# An antibody Fv against a GIY-YIG nuclease family protein

A lysine on one of the target's helices meets both kinds of binder chemistry: hydrophobic side chains lie against it, while an aspartate pairs with its charge. The target is a GIY-YIG nuclease family protein from Austwickia, possibly a single domain of it.

Target sequence: MTGHVGEHPYRGFTPRAGIYSITCQRTGKTYVGCTDHLVGAMNGHRFKLANGMHPNRVMQADYDAYGDTAFDYSIHDEIAAEEYADTSIADLDALRDLWVDQLGLDEGRTY

Starting Fv: VH: EVQLVESGGGLVQPGGSLRLSCAASGFDISFYVTHWVRQAPGKGLEWVAYISLFDGRIDYADSVKGRFTISADTSKNTAYLQMNSLRAEDTAVYYCARSDPMDLDFPISYLDYWGQGTLVTVSS VL: DIQMTQSPSSLSASVGDRVTITCRASQDIRDALAWYQQKPGKAPKLLIYSASSLQSGVPSRFSGSGSGTDFTLTISSLQPEDFATYYCQQYYYKPTTFGQGTKVEIK

Modelled complex:
């Protein structure tokens, strides 16, 4: 999934673009992201949280307090690699915003 | 002290190959995104590729896709750029650079540390 | 790809002058804009990120402003060590792209 240990070129799999969320079950706070590589982005969050290096300091603090098992990762939309090639980042941002609305998130419940 | 040191540049004929190295010190490349950026003589900056080890993402500029391969060896804290099927327009100083993206959705960000560069000349 | 257009392409200025360089993006890039300084034979050095945030160790005479499509780098009082080429970079859209540069020369 991640890059290779040792001298081996990263070999492709077809990345899936889309919308995902990460919810802390203890606080009810949710991060909604949009990305061209769903698995990579979610793994990046896990890696940064586990190592105390997450750029969202509120999210890191909740992780430190409640642990990994409090965090729920969900995929909401997937876009095939072929369709993503035709989709702009602005389209992904709009889709993310629709999911923020669909999930009923306000400022106090968002990472 | 954060440092990036490129090596492996040189003179090569069109169609040839070179492998560049980017040796990092003062930080662990596993936690950052490593980029290659090139600058043709007397020209501006052109992004070439990145590798993001913490999330497994790699990407290339269209001008080099299929010819260049970025990779890394975490045990040596070093990134590499394998350049095949080289063309005259690939002649440039090649820099490696680091970013720590504030947004984990995409590993594209500003580049906070740069190496000194290594010159690649593609000429008959 | 997002086109980043810098103006002017070059300028001449004296020590102590206020210098303004602009960068225009072909689409809205929010505040995802960085400025770099490059001296001859050297690597670029980060000055400004997020349009207006000063990188650690960069003198306070450098400042950045703007959002959306129009961005400005200002040097409030030009020093001898500031004669260099300056580049902007957008990092909102893939691929990340740079402006063509602005050369600041001694008058």
């Amino acid at each position: 999934m991640t890059g290779h240990v040792g001298e081996h070129p990263y070999r492709g799999f077809t990345p899936r673009a889309g919308i995902y969320s990460i919810t802390c079950q203890r606080t009810g706070k949710t991060y909604v992201g949009c990305t061209d590589h769903l698995v990579g982005a979610m793994n990046g969050h896990r890696f940064k949280l586990a190592n105390g290096m997450h750029p969202n300091r509120v999210m890191q603090a909740d992780y430190d307090a409640y642990g990994d098992t409090a965090f729920d990762y969900s995929i909401h939309d997937e876009i095939a690699a072929e369709e993503y090639a035709d989709t702009s980042i602005a389209d992904l941002d709009a889709l993310r915003d629709l999911w923020v609305d669909q999930l009923g998130l306000d400022e106090g419940r968002t990472y | 002290e954060v440092q990036l040191v490129e090596s492996g540049g040189g003179l090569v004929q069109p169609g040839g190959s070179l492998r560049l190295s980017c040796a990092a010190s003062g930080f662990d490349i596993s936690f950052y995104v490593t980029h290659w950026v090139r600058q043709a003589p007397g020209k501006g900056l052109e992004w070439v590729a990145y590798i993001s080890l913490f999330d497994g993402r790699i990407d290339y500029a269209d001008s080099v896709k299929g010819r260049f391969t970025i990779s890394a060896d975490t045990s040596k804290n070093t990134a590499y750029l394998q350049m095949n099927s080289l063309r005259a327009e690939d002649t440039a100083v090649y820099y490696c650079a680091r970013s720590d993206p504030m947004d984990l959705d995409f590993p594209i960000s500003y580049l906070d540390y740069w190496g000194q560069g290594t010159l690649v000349t593609v000429s008959s | 790809d997002i086109q980043m257009t810098q103006s002017p392409s070059s300028l001449s200025a004296s020590v102590g002058d206020r210098v303004t360089i602009t960068c225009r993006a072909s689409q809205d890039i929010r505040d995802a804009l960085a400025w770099y300084q490059q001296k001859p034979g050297k690597a670029p050095k980060l000055l400004i990120y997020s349009a207006s945030s000063l990188q650690s160790g960069v003198p306070s005479r450098f400042s950045g402003s703007g959002s959306g499509t129009d961005f400005t780098l200002t040097i409030s009082s030009l020093q001898p060590e500031d004669f260099a080429t300056y580049y902007c970079q957008q990092y909102y859209y893939k691929p990340t792209t740079f402006g063509q540069g602005t050369k600041v020369e001694i008058k």

HC and LC denote the binder's heavy and light chains, each numbered sequentially rather than by an antibody scheme. Structures and the effects of each swap are inferred from a predictive model, not measured.

## The HC loops and the target's strands and helices

The predicted affinity conferred by HC p.Met102Gln exceeds that of the starting design. In CDR-H3, methionine and glutamine alike only graze target Pro55, so the contacts do not explain the gain. A polar amide may simply suit a position with so little target surface to bury against. This variant becomes the working design.

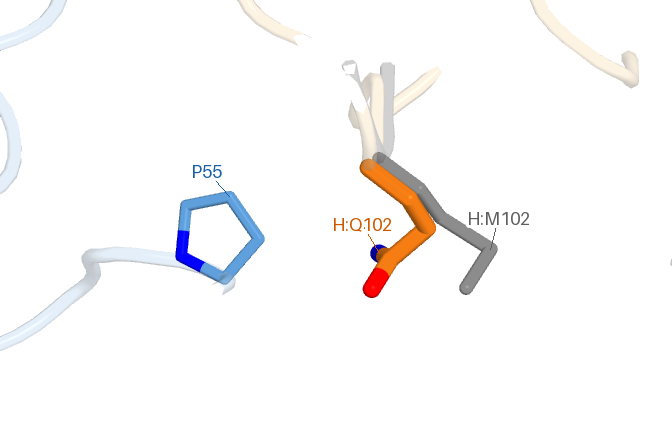
HC p.Met102Gln beside target Pro55, with the old side chain gray, the new one orange and target residues blue. Dashes in these pictures mark polar contacts in a single prediction; the discussion ignores those that don't recur across predictions.

With HC p.Ser52Gly in place, modelled binding is weaker than for the working design. Neither residue holds a lasting contact with the target, but the Fv repositions. HC Asp55 leaves target Gly44, while HC Arg57 gains a hydrogen bond to target Thr35 and LC Tyr92 meets target Ile89. Glycine may loosen CDR-H2, and the serine stays.

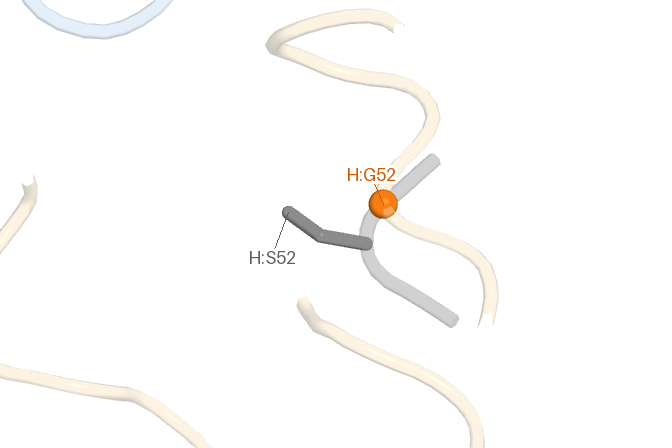
HC p.Ser52Gly, with no target residue near enough to be drawn.

The HC p.Asp105Thr variant's predicted affinity falls sharply. The aspartate reaches from CDR-H3 to the target's strands, hydrogen bonding with Tyr20, Tyr31 and the Cys34 backbone. Threonine keeps the Cys34 bond and the main-chain bond to target Thr35, but loses both tyrosines and target Gly33. A carboxylate can accept hydrogen bonds from several directions, which a branched, neutral side chain probably cannot reproduce here. Asp105 is retained.

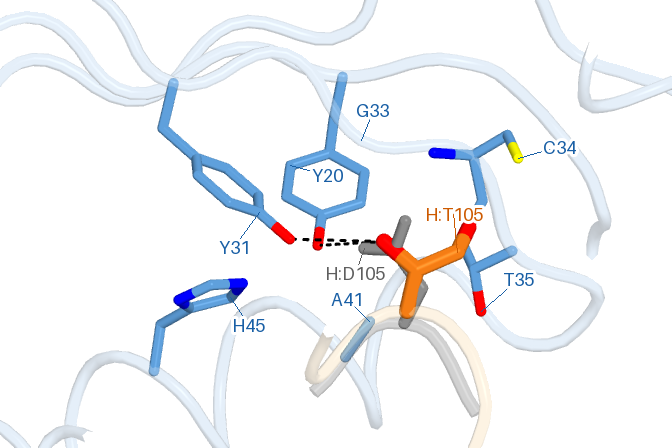
HC p.Asp105Thr among target Tyr20, Tyr31, Gly33, Cys34 and Thr35.

My expectation is that HC p.Asp55Tyr weakens binding. The aspartate sits against target Gly40, Asn43 and Gly44, where the glycines allow a close approach to the helix. Tyrosine instead touches target Gly40 and Ala41 and makes a backbone hydrogen bond to target His37, while HC Arg57 loses Gly40 and Ala41. The ring seems to displace its neighbor, and the swap is dropped.

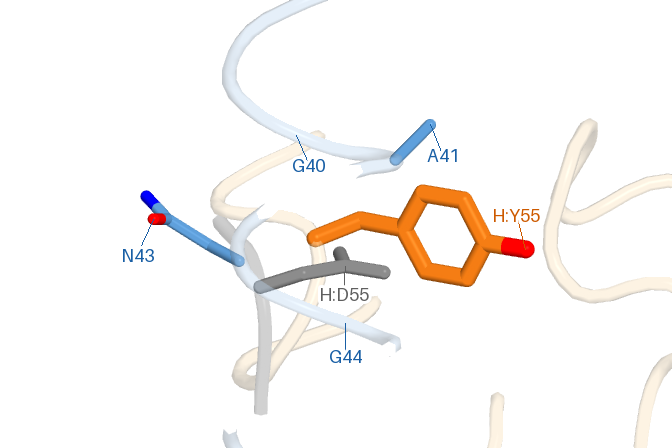
HC p.Asp55Tyr beside target Gly40, Ala41, Asn43 and Gly44.

## The charged contacts and CDR-L3

With HC p.Ile58Lys, HC p.Asp100Gln and LC p.Tyr93Ile together, predicted binding weakens greatly. In the working design, HC Ile58 brushes target Gly6 and Glu7, HC Asp100 forms a salt bridge with target Lys48, and LC Tyr93 rests on target Ile89. The variant cannot be placed reliably, so its contacts are unknown. Losing the charge pair is a plausible cause, but no swap is isolated, and none is kept.

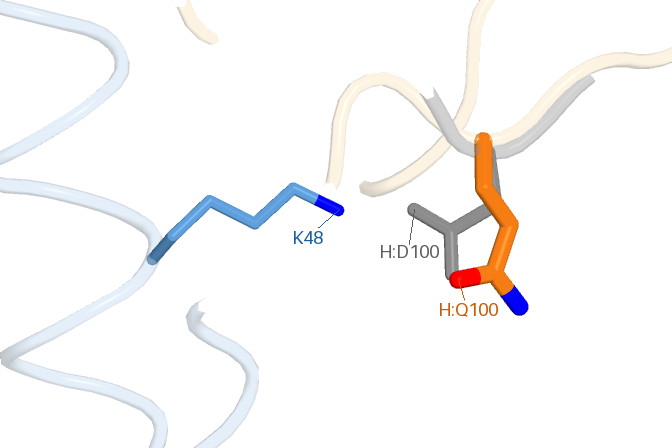
HC p.Asp100Gln near target Lys48, with the variant laid onto the earlier design's pose.

The computed affinity conferred by LC p.Tyr92Arg surpasses that of the working design. Tyrosine lies against target Asp93 and hydrogen bonds to it, whereas arginine forms a salt bridge. A positive group that also donates hydrogen bonds is probably the better match for this carboxylate. Arg92 joins the working design.

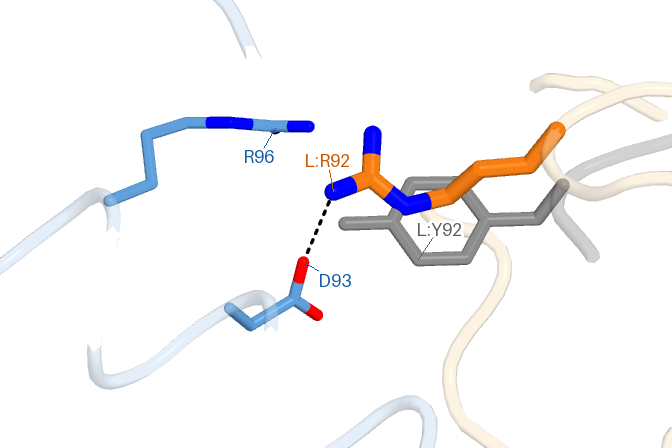
LC p.Tyr92Arg with target Asp93 and Arg96.

## CDR-H1 and CDR-H2

With HC p.Phe31Ile, HC p.Ile51Val and HC p.Asp59Tyr in place, modelled binding is weaker than for the working design. Isoleucine keeps the phenylalanine's contacts with target Phe47 and Met53 and its backbone bond to Lys48, but misses Asn51. Valine gives up a contact with target Val5. Tyrosine removes a negative charge near target Asp36 without finding a partner. Any relief of repulsion seems insufficient, though the swaps cannot be weighed separately. All are discarded.

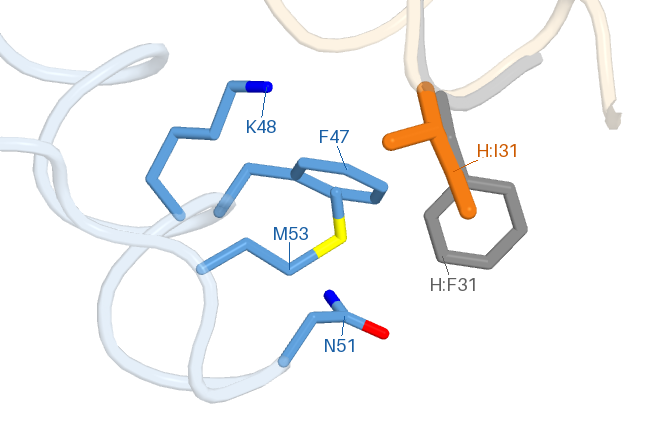
HC p.Phe31Ile facing target Phe47, Lys48, Asn51 and Met53.

The HC p.Arg57Phe variant's expected affinity drops steeply. Arginine lies along target His37, Gly40 and Ala41, and phenylalanine reaches only the first two. The loss spreads through the loop: HC Phe54 and HC Asp55 both leave target Gly44, and Asp55 also leaves target Asn43. A long, flexible, positive side chain apparently seats CDR-H2 better than a rigid ring does, so Arg57 stays.

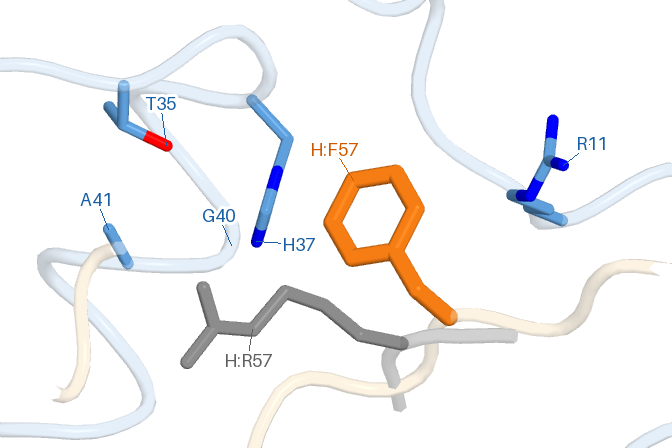
HC p.Arg57Phe near target Arg11, Thr35, His37, Gly40 and Ala41.

## The rim of the interface

My prediction is that HC p.Ser99Gly, HC p.Gln102Pro and LC p.Ala32Asp together leave binding essentially unchanged. HC position 99 and LC position 32 stay clear of the target, and proline skims target Pro55 just as glutamine does. The Fv moves, and HC Arg19 picks up a salt bridge with target Glu7, without net benefit. The working design stands.

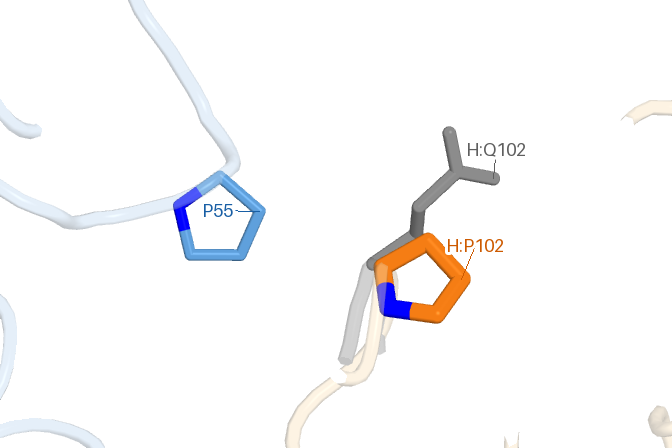
HC p.Gln102Pro beside target Pro55.

With HC p.Ile58Thr, HC p.Asp103Ser and LC p.Tyr93Leu, computed binding weakens. Threonine preserves the contact with target Gly6. Serine loses the aspartate's hydrogen bond to target Tyr31, and leucine stays on target Ile89 but cannot make the tyrosine's bond to target Asp93. New contacts, including a main-chain bond between HC Ala72 and target His4, do not compensate. The lost polar contacts may matter, but their shares are unresolved, and the set is dropped.

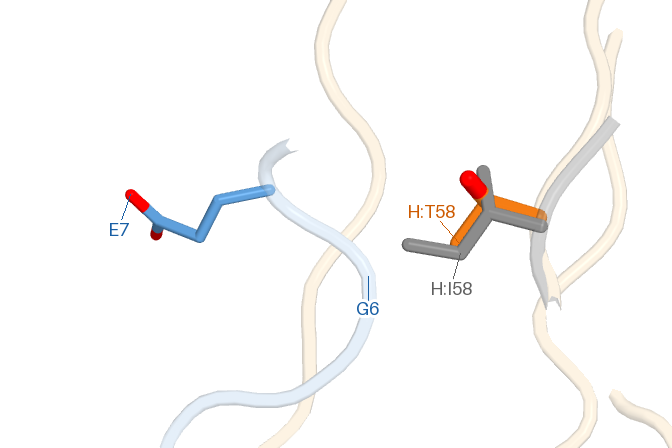
HC p.Ile58Thr near target Gly6 and Glu7.

The predicted affinity conferred by HC p.Phe31Asn, HC p.Arg57Tyr and HC p.Ile58Leu trails far behind that of the working design. Asparagine loses target Phe47 and Asn51. Tyrosine hydrogen bonds to target Asp36 and keeps His37, but gives up Gly40 and Ala41. Leucine moves from target Gly6 to Tyr10, Arg11 and Gly12 as the Fv resettles. HC Phe54 and HC Asp55 again leave target Gly44, echoing the earlier ring at position 57, although that swap is not isolated here. None is carried forward.

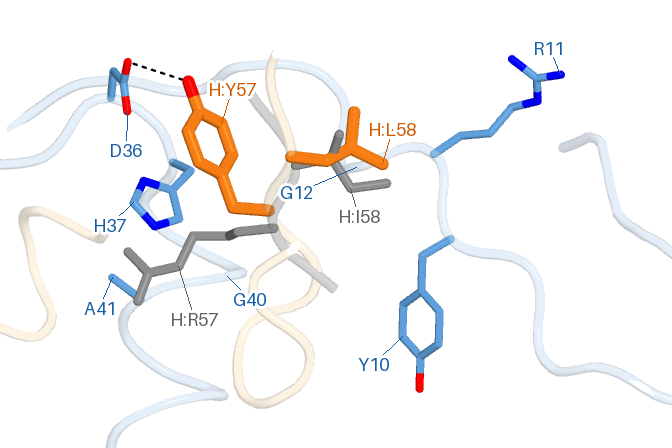
HC p.Arg57Tyr and HC p.Ile58Leu, with target Tyr10, Arg11, Gly12, Asp36, His37, Gly40 and Ala41.

With HC p.Gln102Glu in place, modelled binding is about the same as for the working design. Glutamate has the same glancing contact with target Pro55, and its charge finds no partner. The position appears indifferent to the choice between amide and acid, and glutamine remains.

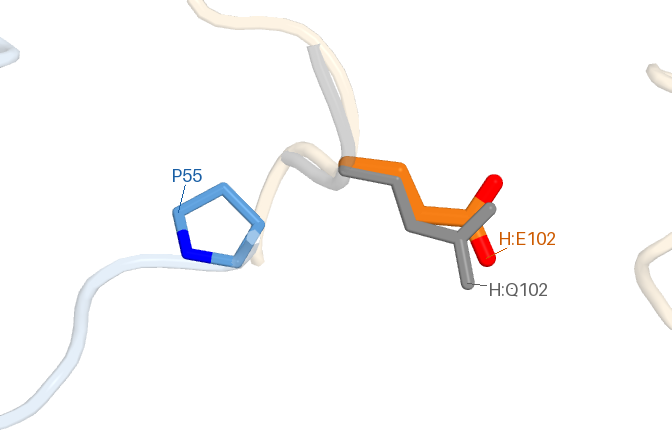
HC p.Gln102Glu beside target Pro55.

## The surface around target Phe47

The variant combining HC p.Ser30Phe, HC p.Phe54Tyr and LC p.Tyr93Thr rises in predicted affinity. Serine hardly reaches target Phe47, whereas phenylalanine settles against it. HC Tyr54 keeps the contacts with target Gly44, Phe47 and Lys48. LC Thr93 stays on target Ile89 but loses the hydrogen bond to target Asp93. Added aromatic packing is an attractive explanation, but the binding position also changes, and no swap can take sole credit. All three enter the working design.

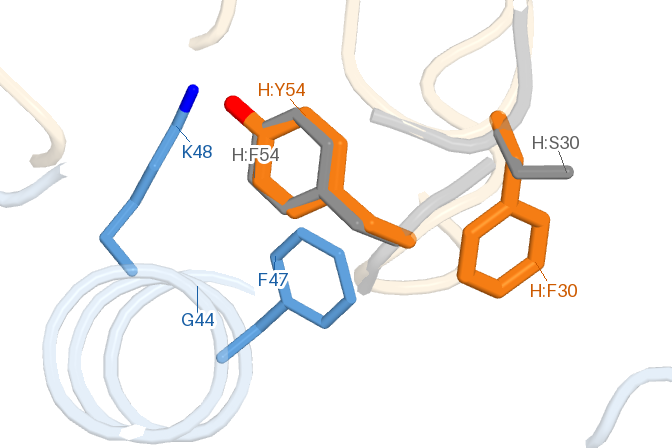
HC p.Phe54Tyr and HC p.Ser30Phe with target Gly44, Phe47 and Lys48.

My expectation is that HC p.Phe31Leu leaves binding much as it is. Leucine keeps target Phe47 but loses Asn51, Met53 and the backbone bond to Lys48. Those contacts therefore look dispensable in this background, which cautions against blaming the earlier isoleucine for missing Asn51. Phe31 is retained.

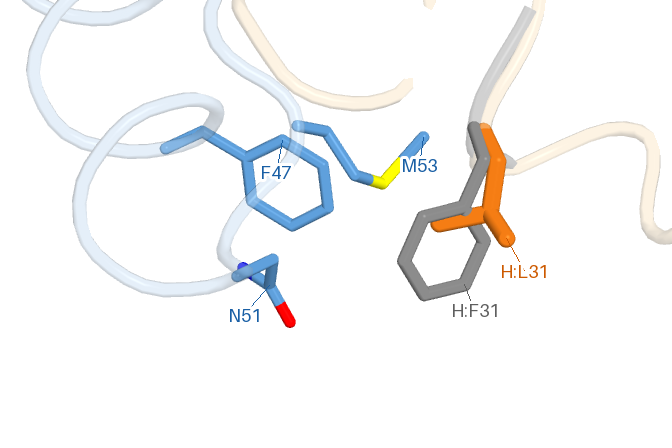
HC p.Phe31Leu facing target Phe47, Asn51 and Met53.

## The complete interface

The best design carries HC p.Ser30Phe, HC p.Phe54Tyr, HC p.Met102Gln, LC p.Tyr92Arg and LC p.Tyr93Thr. It is predicted to bind far better than the starting Fv, with a confidently modelled interface.

Final Fv: VH: EVQLVESGGGLVQPGGSLRLSCAASGFDIFFYVTHWVRQAPGKGLEWVAYISLYDGRIDYADSVKGRFTISADTSKNTAYLQMNSLRAEDTAVYYCARSDPQDLDFPISYLDYWGQGTLVTVSS VL: DIQMTQSPSSLSASVGDRVTITCRASQDIRDALAWYQQKPGKAPKLLIYSASSLQSGVPSRFSGSGSGTDFTLTISSLQPEDFATYYCQQYRTKPTTFGQGTKVEIK

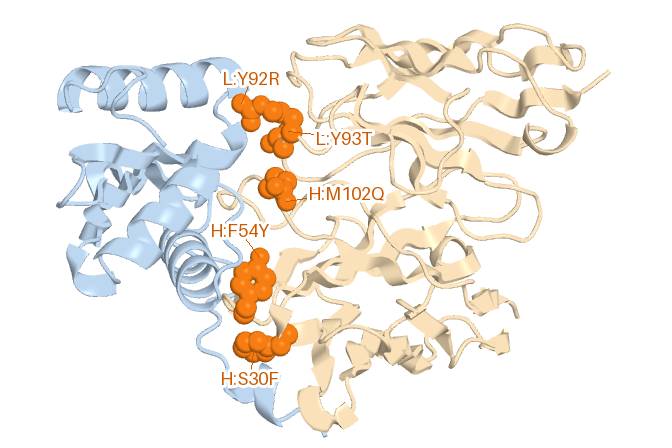
The whole final complex, with the target pale blue, the binder pale orange and side chains that differ from the start as orange spheres.

## What the target wants

The predictions most clearly favor aspartate at HC 105, bonded to target Tyr20 and Tyr31, and arginine at HC 57, lying along target His37, Gly40 and Ala41. They also favor a compact aspartate at HC 55 against the glycine-bearing helix, and arginine at LC 92 opposite target Asp93.

Around target Phe47, the favored design places aromatic side chains at HC 30, 31 and 54, with leucine serving equally at 31. Glutamine or glutamate suits HC 102. LC 93 can touch target Ile89 with a side chain as small as threonine.

Other contacts persist but are never tested alone. HC Asp100 pairs with target Lys48, LC Arg30 with target Asp93, and LC Lys94 with target Asp36. HC Leu104 lies against target His45, Lys48, His54 and Pro55, and HC Phe106 against target Thr35, Asp36 and Tyr84.

The predictions disfavor threonine at HC 105, glycine at HC 52, and rings at HC 55 or 57. They also counsel against accepting new contacts that come at the price of pulling CDR-H2 away from target Gly44.